User: How can a nanobody grip a surface where greasy helical side chains lie among charged ones, next to a strand whose backbone offers hydrogen bonds? The target is a PaaI family thioesterase from Nocardioidaceae.

Target: MTTDRRADVVRAVFDLPLHRSLGLRPVADGDPSAGVELPVSEGTVNPSAVLHGGLVPLLLDVTCFLRLLEDLPEGSHAVTVSTSSSIIAAAREGDVVRCTAQVDRLGRTHAFLSAEVRVGDKVVATGQVVKAVVPG

Starting nanobody: QVQLVESGGGLVQAGGSLRLSCAASGFTFSFNAMGWYRQAPGKQRELVAAIGASGSADYADFVEGRFTISRGNAKNTVYLQMNSLSVEDTAVYYCATMIVDFFFGIHAYWGQGTQVTVSS

Structure prediction before any mutation:
């Protein structure tokens, strides 16, 4: 922990053992709001050698958390209320999926985000995340 | 219930050494960063050292290589080895953690502190 609370929060996200074991990392070093990526490999595939669908909600939640953190007032945070997702296409072993998000609305008490999981230009999944804003 | 209990403080002569310990309970210790802070009389609390879940350590500039933070995940304990102590290191030392949880929020927890007094 340091004097930069936001940096400490971001470090905690990527240091979590589950996230490290999955190979989760930021798309752009120094800008966690730009999205996260995750390799499709033996540790992240289902029996058909495609990205395990259960990892889609994880990607959405992490990505939206980091994206929203940039827009929140210092000292505040947000907690997940709901997520929804649609699996659209397969990502196969050897691919790297990238999840990006945008803030559709940041209200006083709730934030609404949309996100996409892609391999290159191919959309693998889409989703929406609702967060409750906890004031600082 | 998160609890952080510091020990190992006391009186030491300048140039001496102390080892602080912080026993943690009520959360998954190995998943979380741990930190040591200090507060001298009349001053604001300041970071001394932090150690991430991965074991990566960061130090305040004033430490100047004299202190080492470490963690024993099997014992749920974080340590601060303090060498070459000077009078300016006199303070109450606090163990702290910040738990980042997407569903339950971001919460900081502090121990009650252990006094370190360095005499010249």
């Amino acid at each position: 922990m340091t004097t930069d609370r936001r940096a400490d929060v971001v470090r905690a996200v990527f240091d979590l053992p589950l996230h490290r074991s999955l190979g989760l990392r930021p798309v752009a070093d120094g800008d966690p709001s730009a999205g996260v990526e995750l390799p499709v490999s033996e540790g992240t595939v289902n029996p058909s050698a495609v990205l395990h669908g259960g990892l889609v909600p994880l990607l959405l939640d992490v990505t939206c958390f980091l994206r929203l953190l940039e827009d929140l007032p210092e000292g505040s945070h947000a907690v997940t209320v709901s997520t929804s997702s649609s699996i659209i296409a397969a990502a196969r072993e050897g691919d790297v999926v990238r999840c990006t998000a945008q803030v559709d609305r940041l209200g006083r008490t709730h934030a609404f985000l949309s996100a996409e999981v892609r391999v290159g230009d191919k959309v693998v999944a889409t989703g929406q995340v609702v967060k409750a804003v906890v004031p600082g | 219930q998160v609890q952080l209990v510091e020990s190992g403080g006391g009186l030491v002569q300048a140039g001496g050494s102390l080892r602080l310990s912080c026993a943690a309970s009520g959360f998954t210790f190995s998943f979380n960063a741990m930190g040591w802070y200090r507060q001298a009389p009349g001053k604001q609390r300041e970071l001394v050292a932090a150690i991430g879940a991965s074991g990566s350590a960061d130090y305040a500039d004033f430490v100047e290589g004299r202190f080492t933070i470490s963690r024993g995940n099997a014992k749920n304990t974080v340590y601060l080895q303090m060498n070459s102590l000077s009078v300016e290191d006199t303070a109450v030392y606090y163990c702290a953690t910040m738990i980042v949880d997407f569903f339950f929020g971001i919460h900081a927890y502090w121990g009650q502190g252990t006094q370190v007094t360095v005499s010249s």

Model: It has to cover the nonpolar patches without stranding polar groups. All structures and binding effects here are computed, not measured. Numbering runs sequentially along each chain, without an antibody scheme.

In the binder's CDR3, Phe102 lies against target Val13, Asp61, Val62 and Phe65 and forms a backbone-to-backbone hydrogen bond with Thr80. Binder Met98, Val100, Phe103 and Ile106 pack nearby. CDR1 and CDR2 meet target Asp15 to Pro17, while framework Tyr37, Leu47 and Ala50 cover the target's N-terminus. Each candidate is compared with the parent sequence, the best design so far.

User: What do F31L and M98Q do together?

Model: This candidate ranks far worse. In the parent sequence, CDR1 Phe31 rests on target Leu16 and Pro17, and Met98 on target Met1, Asp8 and Val9. The candidate has no reliable pose. Polar glutamine may suit that patch poorly, but the two changes cannot be separated.

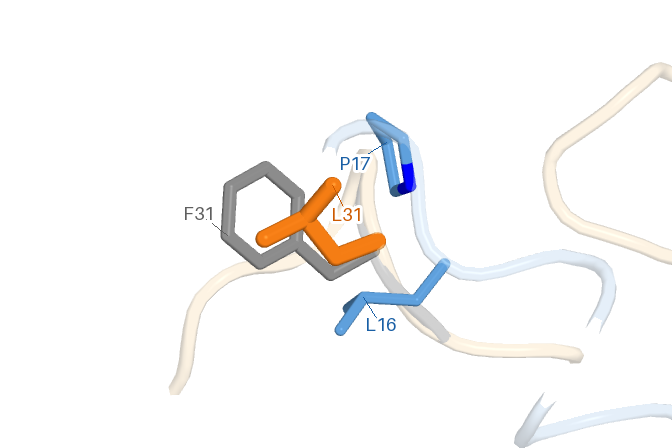
F31L is overlaid on the parent pose near target Leu16 and Pro17, with the old side chain gray, the new one orange and target residues blue. The close-ups each come from a single predicted structure, whose polar contacts are dashed; some don't hold up in repeat predictions, and the text doesn't count them.

User: What about V100I?

Model: It is predicted to bind worse. Binder Val100 sits against Val9 and Ala12 of a target helix. Isoleucine adds just one carbon, which may crowd a snug fit, though its placement is too uncertain to tell.

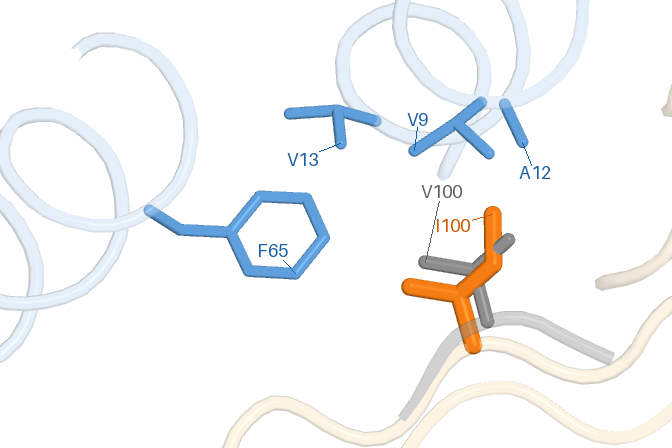
V100I is shown with target Val9, Ala12, Val13 and Phe65.

User: And F104T with I106F?

Model: The pair comes out far behind in the prediction. Binder Phe104 only grazes target Val79, whereas Ile106 touches target Val9 and His77 and hydrogen-bonds to His77 through its backbone. No dependable pose emerges. Position 106 has more to lose, but this pair alone cannot assign blame.

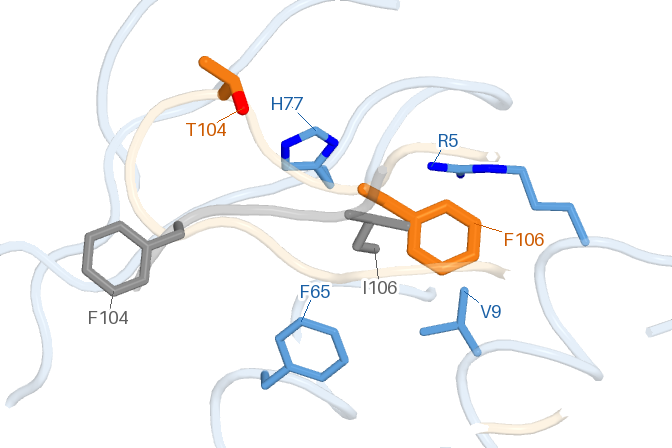
I106F and F104T are overlaid on the parent pose with target Arg5, Val9, Phe65 and His77.

User: How does I106F fare alone?

Model: It also ranks far worse, again without a settled pose, so this change suffices to do the damage. A broad, rigid ring probably cannot occupy the space that isoleucine fills by target Val9 and His77.

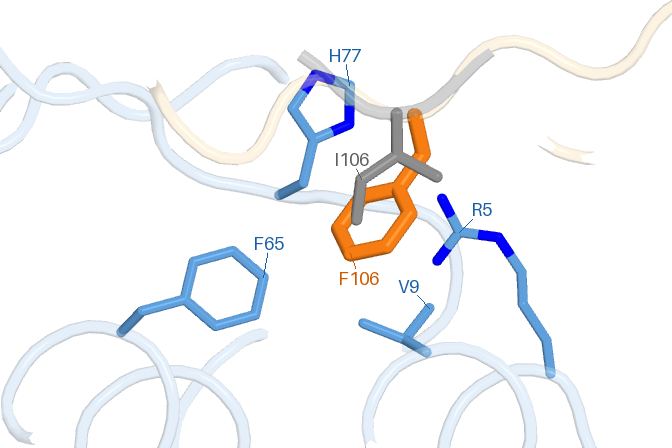
I106F is overlaid on the parent pose with target Arg5, Val9, Phe65 and His77.

User: What happens with G52L in CDR2?

Model: It outperforms the parent sequence in silico and is carried forward. Glycine scarcely reaches target Asp15, while leucine lies against both Arg11 and Asp15, although binder Ala50 loses its contact with target Met1. Charged residues have nonpolar carbons too, and covering them plausibly explains the gain.

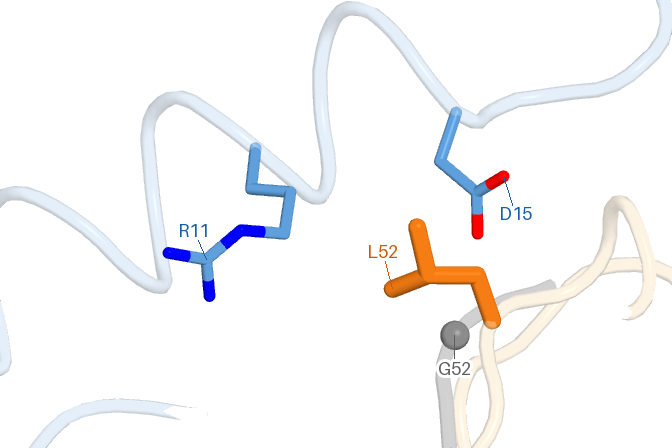
G52L is shown with target Arg11 and Asp15.

User: And A53Y next door?

Model: That makes a far poorer predicted binder. The backbone of binder Ala53 hydrogen-bonds to target Asp15, and with tyrosine the nanobody cannot be placed confidently. A bulky ring may prevent the close approach that this bond needs.

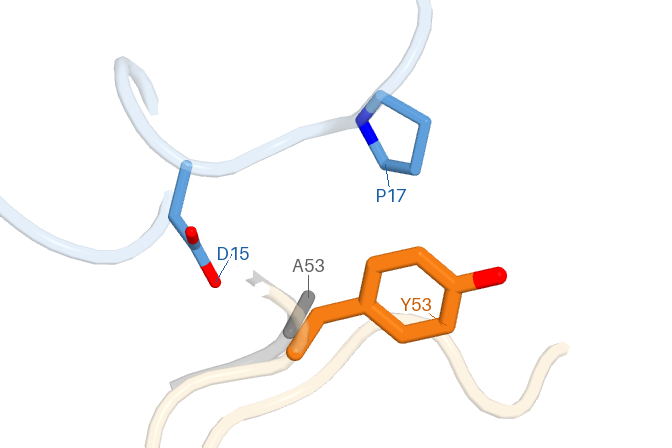
A53Y is shown with target Asp15 and Pro17.

User: What about M98R plus V100Y?

Model: Together they rank far worse. Binder Met98 contacts target Asp8 and Val9, and Val100 contacts Val9 and Ala12, but the new contacts are uncertain. Arginine could in principle pair with Asp8, yet it brings charge to a partly greasy patch, and tyrosine adds considerable bulk. Either or both could be responsible.

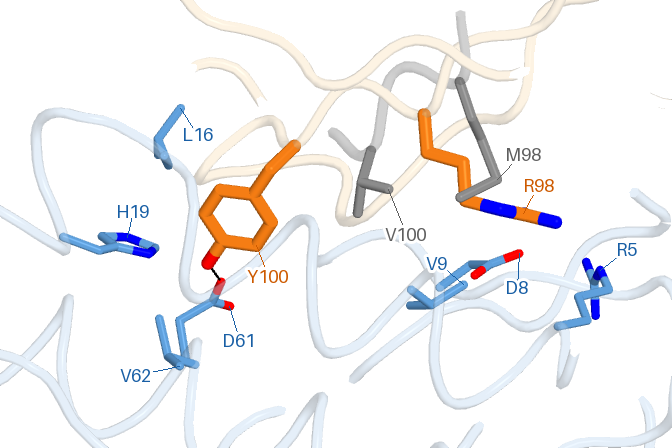
V100Y and M98R are shown with target residues including Arg5, Asp8, Val9 and Asp61.

User: How does V100I behave with Leu52 present?

Model: It underperforms by a wide margin in silico. Valine's fit against target Val9 and Ala12 again gives way to an unreliable pose. The CDR2 change offers no rescue, which supports the idea that room at position 100 is limited.

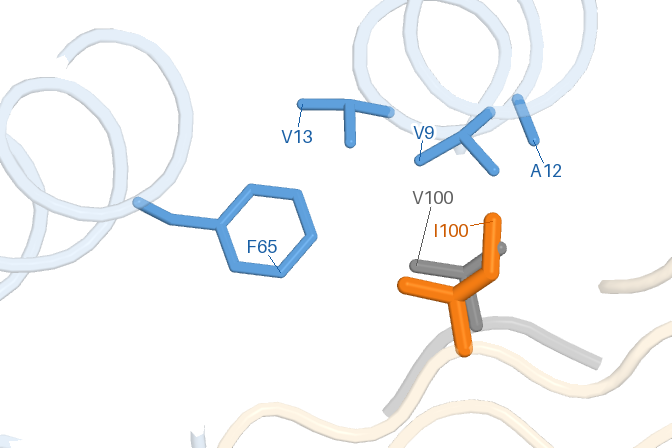
V100I is shown beside target Val9, Ala12, Val13 and Phe65.

User: What does A108D do in CDR3?

Model: It is predicted to bind better and joins Leu52 in the parent sequence. Alanine has no consistent target contact, whereas aspartate forms a salt bridge with target Arg5. Binder Ala50 also regains target Met1. The likely benefit is a complementary charge at a previously idle position.

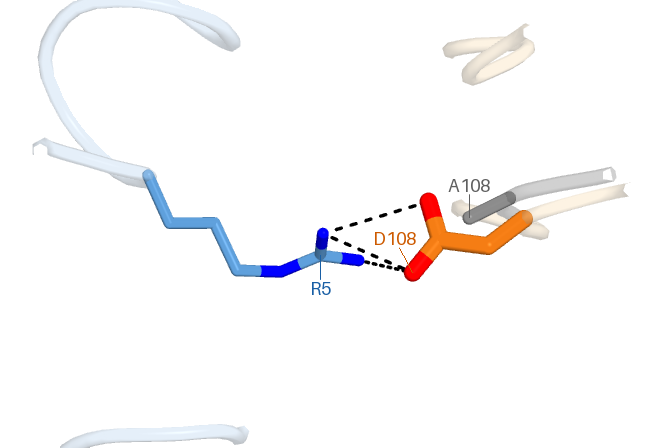
A108D is shown with target Arg5.

User: And F31A with F104R?

Model: This candidate comes out ahead in the prediction, so both changes are kept. Binder Ala31 still touches target Pro17 but gives up Leu16, and Arg104 only brushes target Val79, as phenylalanine does. These contacts do not explain the gain, and neither change can be credited alone.

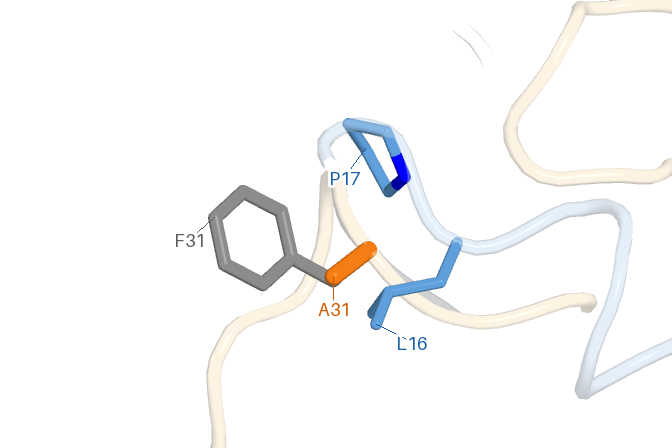
F31A is shown with target Leu16 and Pro17.

User: What about I106Q?

Model: It ranks far worse. Isoleucine's contacts with target Val9 and His77 give way to no trustworthy arrangement. Glutamine is flexible and polar, so it probably replaces that compact hydrocarbon surface poorly.

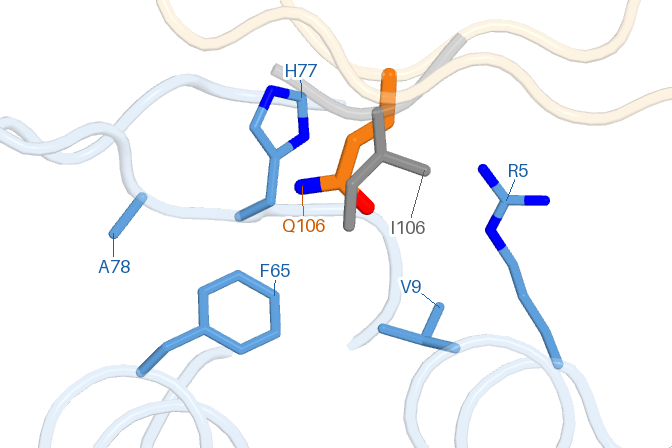
I106Q is overlaid on the parent pose with target Arg5, Val9, Phe65, His77 and Ala78.

User: And I106L?

Model: Leucine is predicted to bind far worse too. It keeps the packing against target Val9 and His77 and the backbone hydrogen bond, so the contacts do not account for the drop. Leucine branches one carbon farther from the backbone than isoleucine, suggesting that exact shape or loop conformation matters.

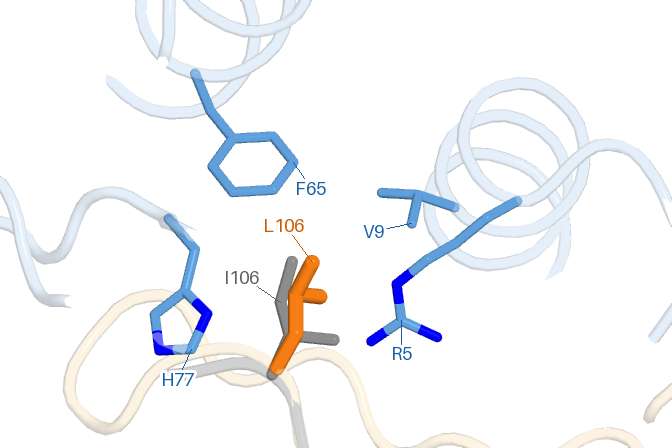
I106L is shown with target Arg5, Val9, Phe65 and His77.

User: How does L52I compare?

Model: It is a poorer predicted binder. Isoleucine still meets target Arg11 and Asp15, and binder Ser54 even gains a hydrogen bond to Asp15. The contacts leave the loss unexplained, though leucine's shape may follow this surface more closely.

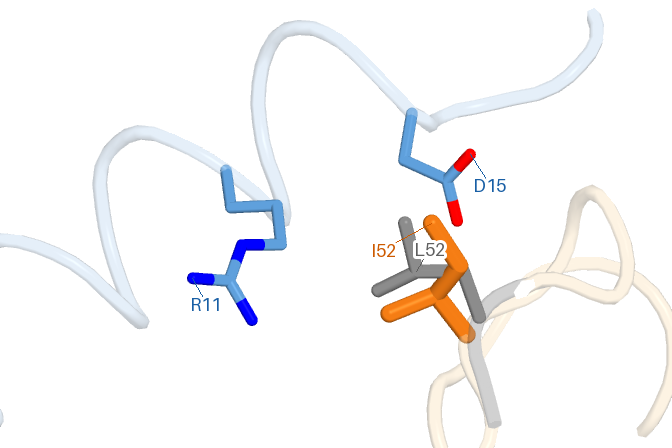
L52I is shown with target Arg11 and Asp15.

User: What does F103R do?

Model: It falls far behind in the prediction. Binder Phe103 rests on target Thr80, the strand residue whose backbone pairs with binder Phe102. With arginine there is no convincing pose, perhaps because the ring helps hold CDR3 against the strand in a way that a flexible, charged chain cannot.

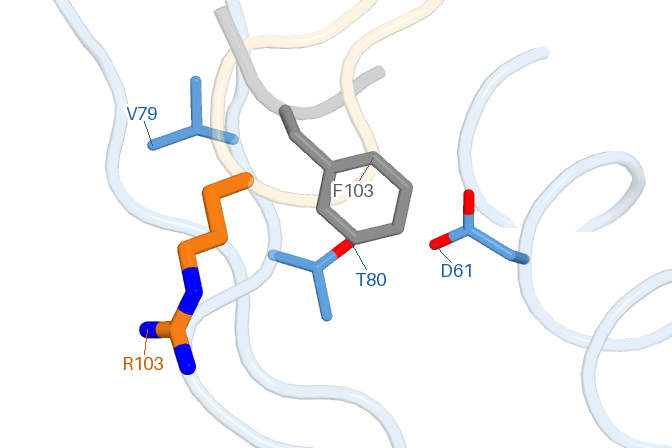
F103R is shown with target Asp61, Val79 and Thr80.

User: And A53N?

Model: This candidate ranks far worse. Alanine bonds to target Asp15 through its own backbone, whereas asparagine bonds to the backbone of Asp15. Meanwhile binder Leu52 loses Asp15, and Ser54 loses both its backbone bond to Asp15 and its contact with target Arg20. As with tyrosine, a larger side chain seems to unseat CDR2.

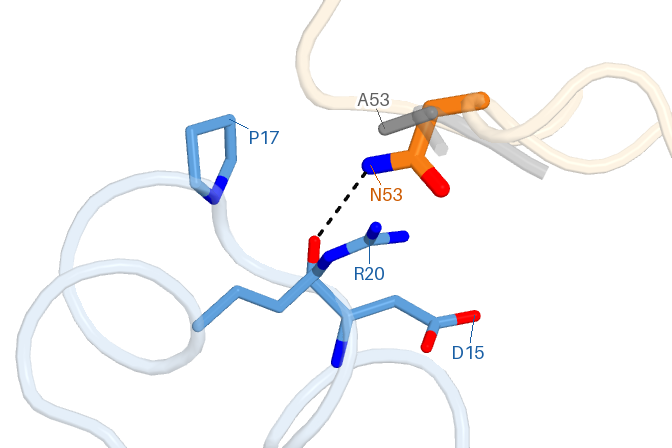
A53N is shown with target Asp15, Pro17 and Arg20.

User: Which design is best overall, and what does this target want?

Model: The design carrying F31A, G52L, F104R and A108D ranks far better than the start and has a confidently predicted interface.

Its sequence: QVQLVESGGGLVQAGGSLRLSCAASGFTFSANAMGWYRQAPGKQRELVAAILASGSADYADFVEGRFTISRGNAKNTVYLQMNSLSVEDTAVYYCATMIVDFFRGIHDYWGQGTQVTVSS

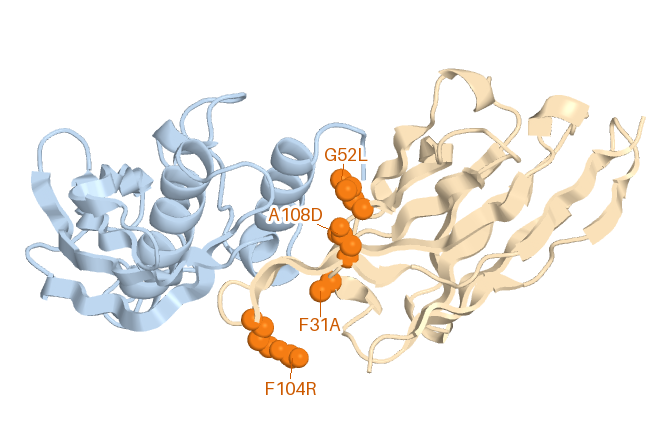
The whole complex shows the target in pale blue and the binder in pale orange, with side chains that differ from the start as orange spheres.

The predictions favor a closely fitted, nonpolar CDR3: Met98 and a small Val100 against the helix bearing target Val9, aromatic Phe102 and Phe103 at target Thr80, and Ile106 by target Val9 and His77. Framework Tyr37 and Leu47 cover target Met1. Their roles and that of Phe102 are inferred from contacts alone, and Met98 is never changed by itself.

Around this core, the predictions favor leucine at binder position 52 against target Arg11 and Asp15, a small Ala53 that lets the CDR2 backbone reach Asp15, and aspartate at 108 opposite target Arg5. Binder Ala31 and Arg104 are favored as a pair. The changes to avoid are extra bulk at 53 or 100, arginine in place of the ring at 103, and aromatic or polar replacements at 106. Even exchanging leucine and isoleucine at 52 or 106 is predicted to weaken binding.